Designing a nanobody against the flagellar secretion chaperone FliS

The target, FliS from Thermoleophilia: MTHQSRALSDQSQYTARAVQTASPGQLVVMLYDGMIRFLGKAKAGFASGAPGDAGLALGRAQAICTELRVSLDMTQGEIAANLAGIYDWISEEMTAARLDQDVQRIDRMLPMIADLREAWAQIANTPKPQTGAGRPVVGVNLAG

The starting binder, a nanobody of 112 residues: EVQLVESGGGLVQAGGSLRLSCVASGILSKYGRNAWYRQPPGNERDWVATILGGKTYYADSVKGRFTVSRDNAKNTLYLQMNSLEPEDTATYYCWDNNNKIWGQGTLVTVSS

Co-folded model of the target and the binder:
């Protein structure tokens, strides 16, 4: 189980309140859903000729990514390092999308983020420890 | 100090195929993100393909023609390029997210 459940941000009081009542796995899924939602808003902002709105939405998505990143327990070895690298890359892509007003970077990120979200969702929906002890869930098998 | 070394570039006729290799001096994680980018002459570096865990992702311009793969026993990332077009001419770079490093690049030239 990761420590990302403590990565609550200042983006929304509603999100923070919902997060306080969710399980650790559900908390991570909610953060991914928020990130995906703000990336969708950023695309809509670019499509409507409102790059300021897109930039605000990208900033909110990036804040979520930062919370996921700083909440990683780096003592979890290779899986934590992999997620850290992925979150760093996602954050850099969000910065570049905003600076270059480049919606294609959002289109590139979304499928990867959605796949990660689904992997976390499968973990969050698994009954409590099938083998007896709850383990930290760091990184998901993206091989499907 | 992980290093990435690309190879397999060269001159090929349109319609032809090439396989690029990227050998890492350290371990490439089977769960991490590795990617191929390319820089056409006089243009910015552009994303081509990503492998992330066991899933692969492609730019629209290369979908169906290019395949990225990773052999973790050999610490090697591959890009199989089929049905090459002159627009695929570029220096190809591999990227490792975990170590945040680029390779030095390998030039691919596709003649018409």
């Amino acid at each position: 189980m990761t420590h990302q459940s403590r990565a609550l941000s200042d983006q929304s009081q509603y999100t923070a309140r919902a997060v306080q009542t969710a399980s650790p796995g559900q908390l991570v899924v909610m953060l991914y859903d928020g990130m995906i939602r703000f990336l969708g808003k950023a695309k809509a902002g670019f499509a409507s000729g409102a790059p300021g709105d897109a930039g605000l939405a990208l900033g909110r998505a990036q804040a979520i990514c930062t919370e996921l990143r700083v909440s990683l327990d780096m003592t979890q070895g290779e899986i934590a390092a992999n997620l850290a690298g992925i979150y760093d890359w996602i954050s850099e892509e969000m910065t570049a999308a905003r600076l270059d007003q480049d919606v294609q970077r959002i289109d590139r990120m979304l499928p990867m983020i959605a796949d990660l979200r689904e992997a976390w969702a499968q973990i969050a929906n698994t009954p409590k420890p099938q083998t007896g002890a709850g383990r930290p869930v760091v990184g998901v098998n993206l091989a499907g | 100090e992980v290093q990435l070394v690309e190879s397999g570039g060269g001159l090929v006729q349109a319609g032809g195929s090439l396989r690029l290799s990227c050998v890492a001096s350290g371990i490439l994680s089977k769960y991490g993100r590795n990617a191929w980018y390319r820089q056409p002459p006089g243009n910015e570096r552009d994303w081509v393909a990503t492998i992330l865990g066991g899933k692969t992702y492609y730019a629209d311009s290369v979908k169906g023609r290019f395949t990225v793969s990773r052999d973790n026993a050999k610490n090697t990332l591959y890009l199989q390029m089929n049905s090459l077009e002159p627009e695929d001419t570029a220096t190809y770079y591999c990227w490792d997210n975990n170590n945040k490093i680029w390779g030095q690049g390998t030039l691919v030239t596709v003649s018409s």

The site is a helical surface of FliS, formed by residues from Glu78 to Glu93 and from Arg108 to Leu116. Its hydrophobic side chains include Leu83, Ile86, Trp89, Pro111, Met112 and Leu116, and its polar ones include Glu78, Asn82, Asp88 and Asp115. The starting binder meets the first stretch mainly with CDR1 and CDR3, and the second mainly with CDR2. Numbering is sequential along each chain and follows no antibody scheme.

All structures and binding outcomes here are computed predictions, with no experiment behind them. Each round applies mutations chosen by a script to the running best, which at first is the starting design.

Round 1. The binder receives methionine in place of Leu52 and phenylalanine in place of Tyr57, both in CDR2. Leu52 rests against target Ile86 and Met112, while Tyr57 lies on Pro111, Met112 and Asp115 and hydrogen-bonds to that aspartate. The pair is expected to lower affinity sharply and is discarded. The variant cannot be placed reliably on FliS. Phenylalanine lacks the hydroxyl to bond with Asp115, a possible cause, but this round alone cannot separate the mutations.

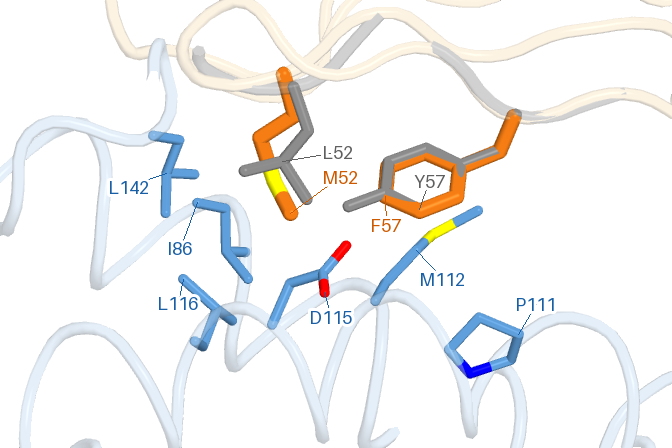
Methionine in place of Leu52 and phenylalanine in place of Tyr57, laid onto the earlier pose near target Ile86, Met112 and Asp115, with old side chains gray, new ones orange and target residues blue. Dashes in these pictures mark polar contacts in a single prediction; the text counts only contacts that most of the models share.

Round 2. Methionine goes in alone in place of Leu52, which touches target Ile86 and Met112. With this mutation, predicted binding goes up, and the variant becomes the running best. Met52 keeps both contacts and adds Leu116, probably because its longer, flexible chain reaches further across the hydrophobic patch. This points to Phe57 as the liability in round 1.

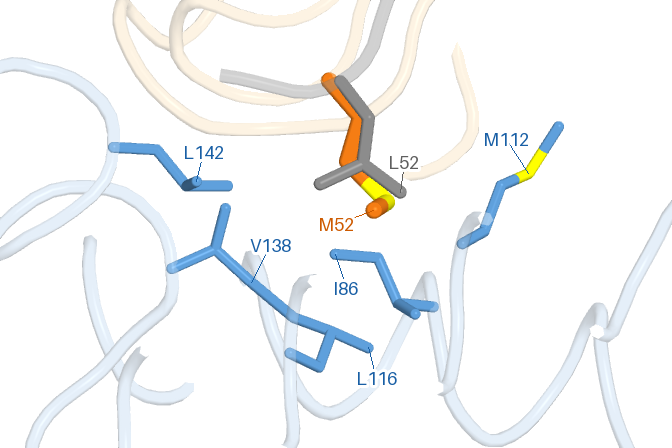
Methionine in place of Leu52, beside target Ile86, Met112 and Leu116.

Round 3. CDR1 takes glutamine in place of Tyr31 and serine in place of Gly32. Tyr31 lies against Gly139 in the target's C-terminal tail, and Gly32 grazes Asn82. The pair is predicted to impair binding severely and is dropped. Gln31 meets target Asn82 and hydrogen-bonds to Asn141, while Ser32 still only grazes Asn82. These contacts do not explain the loss.

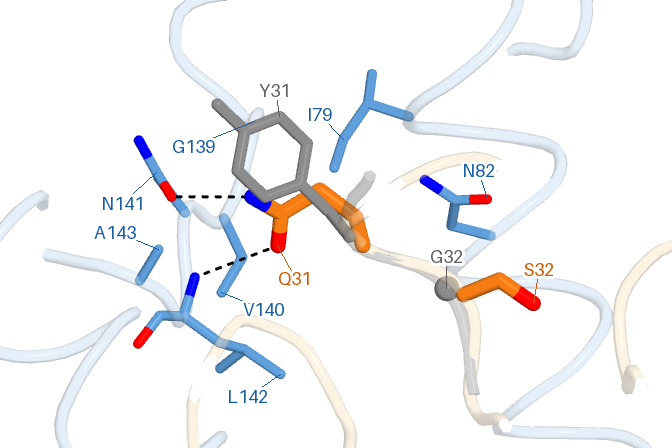
Glutamine in place of Tyr31 and serine in place of Gly32, near target Asn82, Gly139 and Asn141.

Round 4. Aspartate goes in place of Tyr57, the partner of target Pro111, Met112 and Asp115, and threonine in place of CDR3's Asn97, which hydrogen-bonds to the backbone of target Gly85. Relative to the running best, which stands, the predicted effect is a large reduction in binding. No dependable pose emerges. Aspartate removes the ring and may repel Asp115, although Thr97 could also contribute.

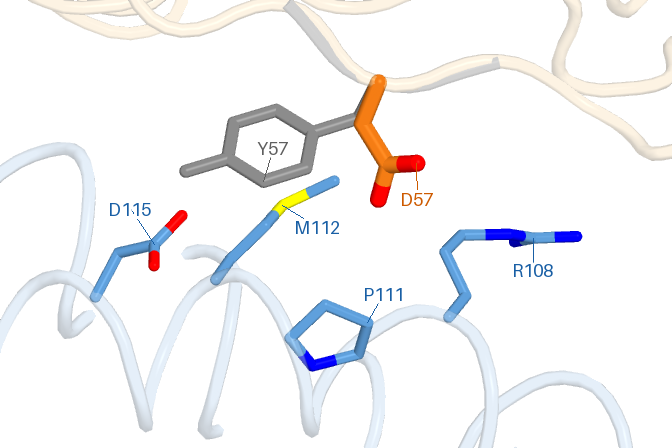
Aspartate in place of Tyr57, laid onto the earlier pose near target Pro111, Met112 and Asp115.

Round 5. The mutations are alanine in place of Ser29, methionine in place of Tyr57 and arginine in place of Asn98. Each old residue hydrogen-bonds to the target: Ser29 in CDR1 to Glu78 and Asn82, Tyr57 to Asp115, and Asn98 in CDR3 to Asn82. Modelled engagement with the target fades greatly, so none is kept. The binder's position is uncertain, plausibly because several polar anchors change at once.

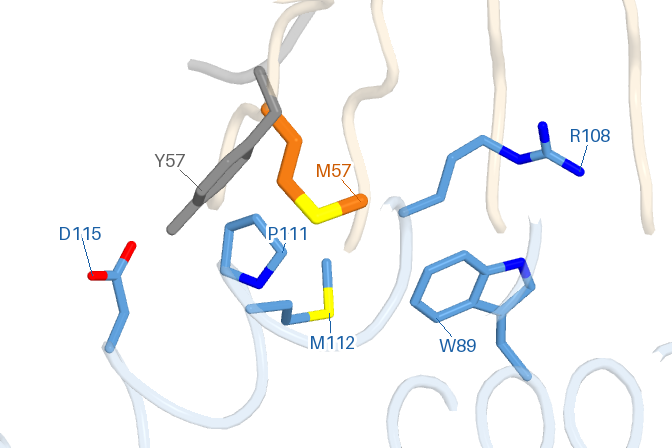
Methionine in place of Tyr57, near target Pro111, Met112 and Asp115.

Round 6. The binder takes phenylalanine in place of Met52, isoleucine in place of Tyr57 and serine in place of Asn97. On the target, Met52 touches Ile86, Met112 and Leu116, Tyr57 covers Pro111, Met112 and Asp115, and Asn97 bonds to Gly85. The set is expected to lower affinity steeply and is rejected. Without a trustworthy pose, crowding by Phe52 and loss of the Asp115 bond remain conjectures.

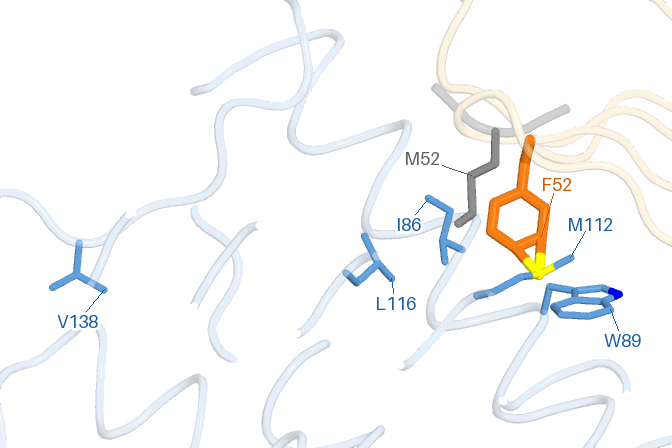
Phenylalanine in place of Met52, near target Ile86, Met112 and Leu116.

Round 7. Leucine goes in place of Ser29, which hydrogen-bonds to target Glu78 and Asn82. If this mutation is applied, predicted binding goes far down, so serine stays. The variant has no convincing placement on FliS. Leucine's side chain cannot form hydrogen bonds, and its nonpolar bulk probably suits these two polar neighbours poorly.

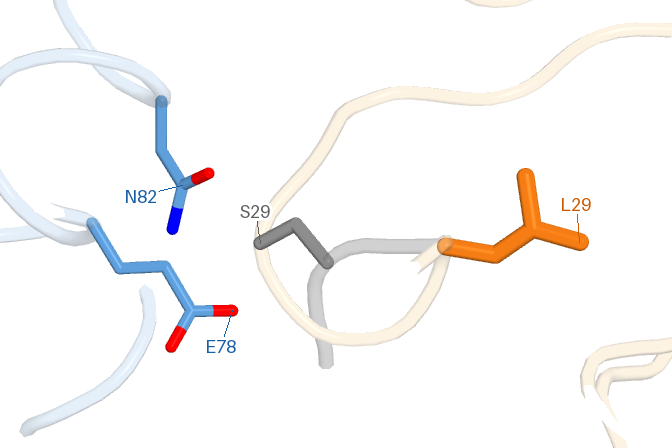
Leucine in place of Ser29, laid onto the earlier pose beside target Glu78 and Asn82.

Round 8. Tyrosine goes in place of Arg33 in CDR1, and arginine in place of Asn99 in CDR3. Arg33 leans on target Trp89, whereas Asn99 has no lasting contact. The pair is predicted to improve binding, and both join the running best. Tyr33 touches Trp89 and Met112, Arg99 finds no steady partner, and the salt bridges from binder Lys55 to Asp115 and Lys100 to Asp88 disappear. Better hydrophobic packing may outweigh those losses, though neither mutation is tested alone.

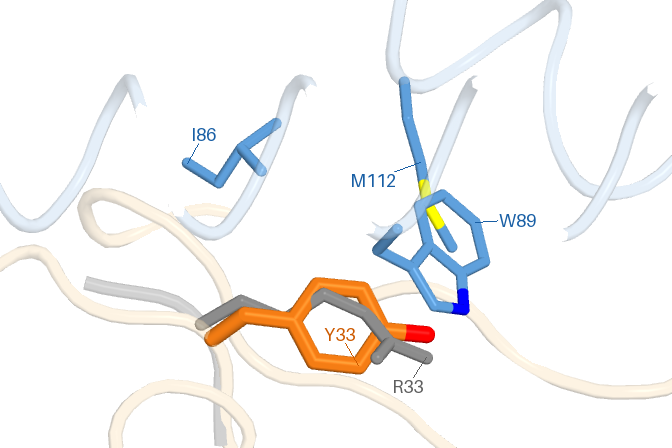
Tyrosine in place of Arg33, beside target Ile86, Trp89 and Met112.

Round 9. CDR1 receives lysine in place of Ser29, phenylalanine in place of Tyr31 and serine in place of Gly32. Ser29 bonds to target Glu78 and Asn82, Tyr31 now only brushes Asn82 and Ile86, and Gly32 brushes Asn82. The modelled effect is to reduce binding, and the running best holds. Lys29 forms a salt bridge with Glu78, Phe31 meets Asn82 and the tail from Leu142 to Gly144, and Ser32 adds no contact. The new contacts may not repay the loss of Ser29's hydrogen bonds or of glycine's flexibility.

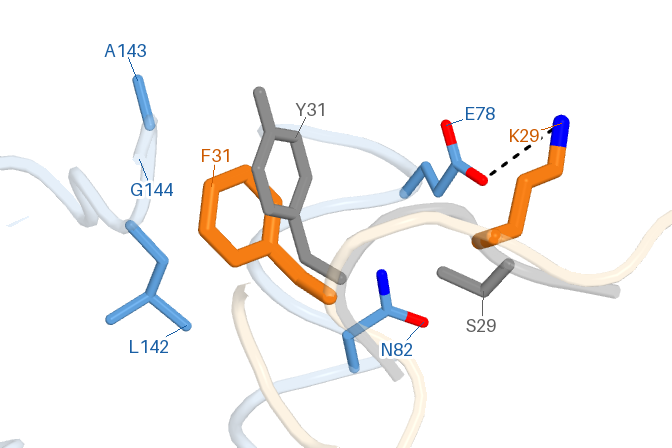
Phenylalanine in place of Tyr31 and lysine in place of Ser29, near target Glu78, Asn82 and Leu142.

Round 10. The mutations are aspartate in place of Tyr31, leucine in place of Tyr33 and methionine in place of CDR2's Gly53. Tyr31 skims target Asn82 and Ile86, Tyr33 touches Trp89 and Met112, and Gly53 has no stable partner. Engagement is expected to intensify, and all three are carried forward. Asp31 remains marginal, Leu33 sits against Ile86 and Trp89, and Met53 reaches Leu83 and Ile86. Binder framework residue Tyr37 also gains a hydrogen bond to Trp89. Fuller coverage of the hydrophobic patch is a reasonable explanation, with credit going to the set.

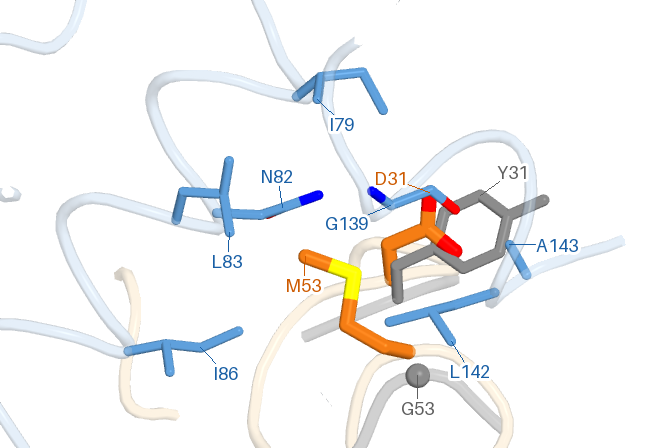
Aspartate in place of Tyr31 and methionine in place of Gly53, near target Asn82, Leu83 and Ile86.

Round 11. Lysine goes in place of Ser29, which bonds to target Glu78 and Asn82, and methionine in place of Tyr57, which bonds to Asp115. The pair is expected to lower affinity greatly and is set aside. No reliable pose is found, perhaps because hydrogen bonds to both stretches of the site are disturbed together.

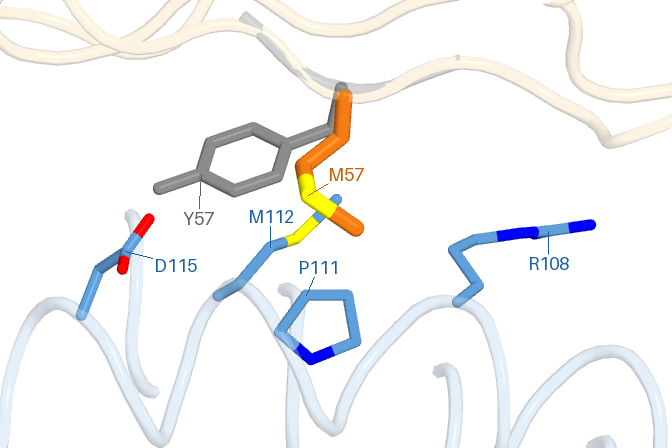
Methionine in place of Tyr57, laid onto the earlier pose near target Pro111, Met112 and Asp115.

Round 12. The sole mutation is tryptophan in place of Tyr57, whose target partners are Pro111, Met112 and Asp115. When it is applied, computed binding drops steeply, so tyrosine stays. Trp57 keeps all those partners and even the Asp115 hydrogen bond. Elsewhere, binder Lys30 gains a backbone bond with Glu78, but Leu33 loses target Ile86, Tyr37 its bond to Trp89, and Met52 its contact with Met112. The larger ring seems to fit at the expense of the surrounding interface.

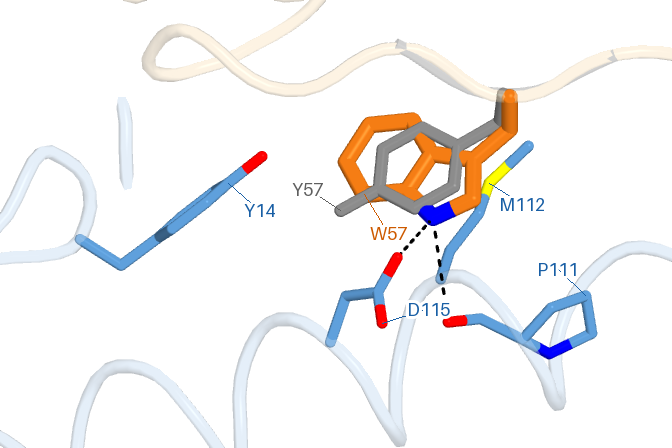
Tryptophan in place of Tyr57, with the old binder laid onto the new pose, near target Pro111, Met112 and Asp115.

Round 13. Histidine goes in place of Tyr57 and tyrosine in place of Asn98, residues that hydrogen-bond to target Asp115 and Asn82 respectively. The pair is predicted to impair binding badly and is not kept. His57 still touches Pro111 and Met112 and bonds to Asp115, while Tyr98 lies against Ala81 and Asn82 without a hydrogen bond. Binder Asp31 gains Ile79, and Met53 trades Leu83 and Ile86 for Leu116. The missing Asn82 bond and the rearranged packing could both matter.

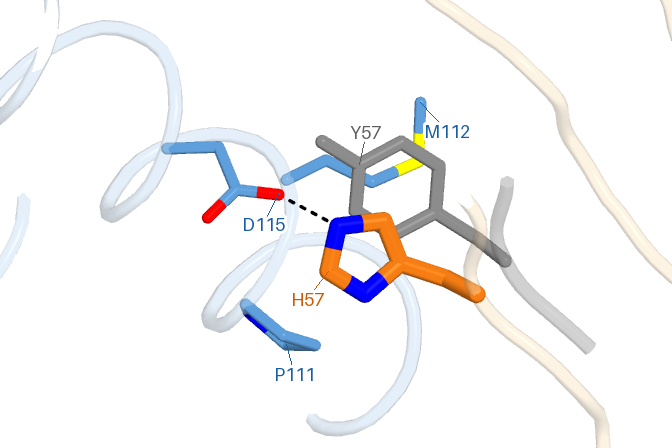
Histidine in place of Tyr57, beside target Pro111, Met112 and Asp115.

Round 14. CDR1 takes asparagine in place of Gly32, which grazes target Asn82, and valine in place of Leu33, which touches Ile86 and Trp89. The predicted result is much weaker binding than that of the running best, which is retained. Asn32 gains nothing, and Val33 reaches only Ile86. Binder Tyr37 loses its Trp89 bond, and Met53 loses Leu83. Valine may be too short, although every variant replacing Gly32 has also fared worse.

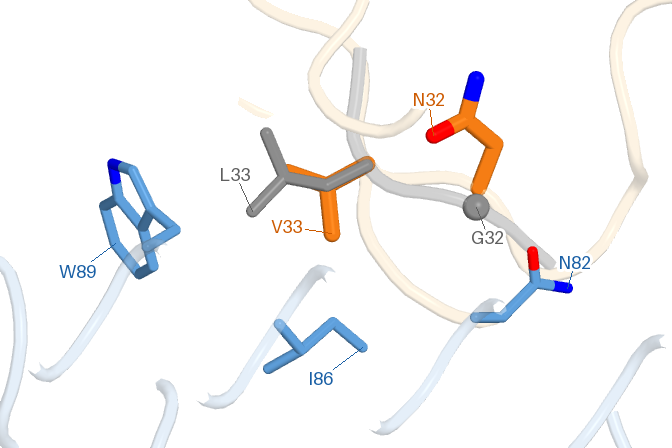
Valine in place of Leu33 and asparagine in place of Gly32, near target Asn82, Ile86 and Trp89.

Round 15. Valine goes in place of Lys30, which skims target Glu78, and glycine in place of Met53, which covers Leu83 and Ile86. Computed engagement fades sharply, and the variant is dropped. Val30 makes a backbone hydrogen bond with Glu78, but Gly53 holds no steady contact. Binder Tyr37 loses its Trp89 bond, and Thr50 parts from Met112. Uncovering Leu83 is a plausible cost, though Val30 may share the blame.

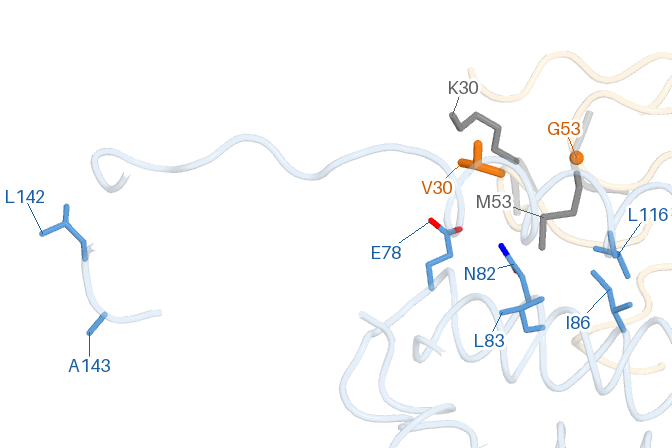
Glycine in place of Met53 and valine in place of Lys30, near target Glu78, Leu83 and Ile86.

Round 16. Three starting residues return: tyrosine in place of Asp31, leucine in place of Met52 and glycine in place of Met53. Asp31 brushes target Asn82 and Ile86, and the methionines together cover Leu83, Ile86, Met112 and Leu116. The set is expected to lower affinity and is not adopted. The pose shifts, with Tyr31 on Ile79 and Asn141, Leu52 on Ile86 and Leu142, and Gly53 just reaching Leu142. Binder Leu33 loses Ile86 and Thr50 loses Met112, suggesting that tail contacts are a poor substitute for the helical patch.

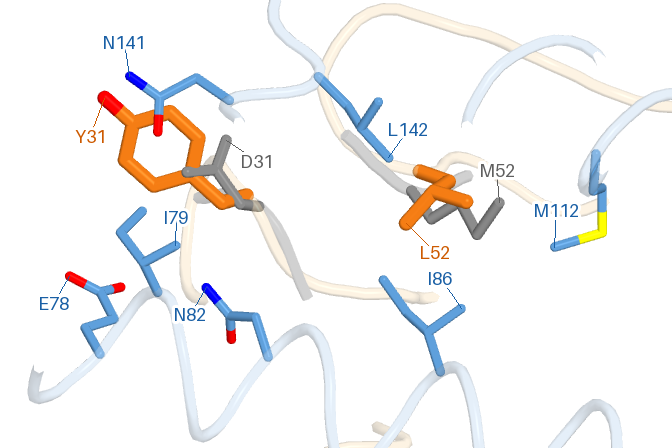
Tyrosine in place of Asp31 and leucine in place of Met52, near target Ile79, Ile86, Asn141 and Leu142.

Round 17. Leucine goes in place of Asp31, which lightly touches target Asn82 and Ile86, and proline in place of CDR2's Gly54, which has no lasting contact. With these mutations, predicted binding falls a long way, and the running best is unchanged. Leu31 meets Asn82 and Ala143, and Pro54 finds no steady partner. Binder Ser29 and Lys30 add contacts with Glu78, but Tyr37, Thr50 and Met53 lose theirs with Trp89, Met112 and Leu83 respectively. Proline may distort CDR2, although its effect is not isolated.

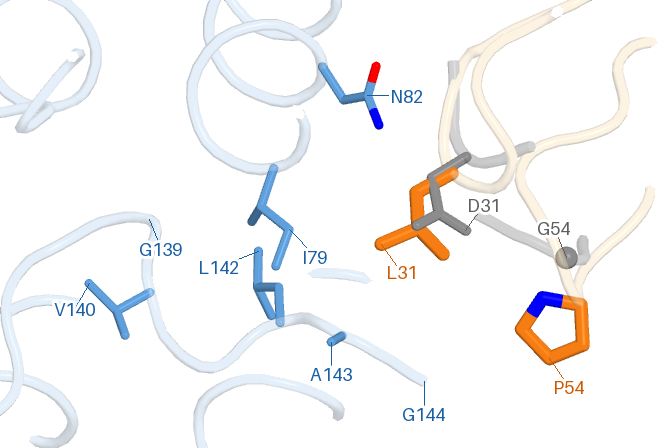
Leucine in place of Asp31 and proline in place of Gly54, near target Asn82 and Ala143.

The best design overall comes from round 10: EVQLVESGGGLVQAGGSLRLSCVASGILSKDGLNAWYRQPPGNERDWVATIMMGKTYYADSVKGRFTVSRDNAKNTLYLQMNSLEPEDTATYYCWDNNRKIWGQGTLVTVSS

It differs from the start by Asp31, Leu33, Met52, Met53 and Arg99. It is predicted to bind far better than the starting design, and its interface is modelled with confidence.

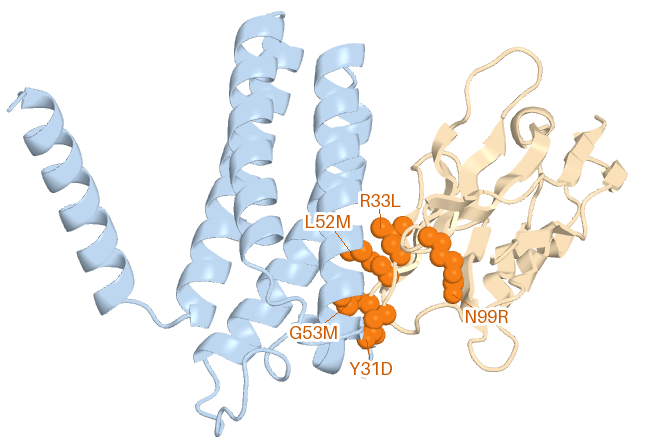
The whole final complex, with the target pale blue, the binder pale orange and the side chains that differ from the start as orange spheres.

Against this target, the predictions favor aliphatic side chains with enough reach to cover the hydrophobic patch: binder Met52 on target Ile86, Met112 and Leu116, Met53 on Leu83 and Ile86, and Leu33 on Ile86 and Trp89. Of these, only Met52 shows its benefit in isolation. Binder Trp47 and Thr50 add packing at Met112, and Tyr37 bonds to Trp89.

Around the patch, they favor neutral hydrogen-bonding residues: binder Ser29 for target Glu78 and Asn82, Asn97 for the Gly85 backbone, Asn98 for Asn82, and especially Tyr57, which combines a ring against Pro111 and Met112 with a bond to Asp115. Every variant replacing Tyr57 fares far worse, even when that bond survives.

The predictions disfavor nonpolar bulk at position 29 and, less certainly because the mutations come in combinations, shorter side chains at 33 and 53 or replacement of Gly32 and Gly54. Extra salt bridges and contacts with the target's tail do not appear worth pursuing at the cost of this packing and its surrounding hydrogen bonds.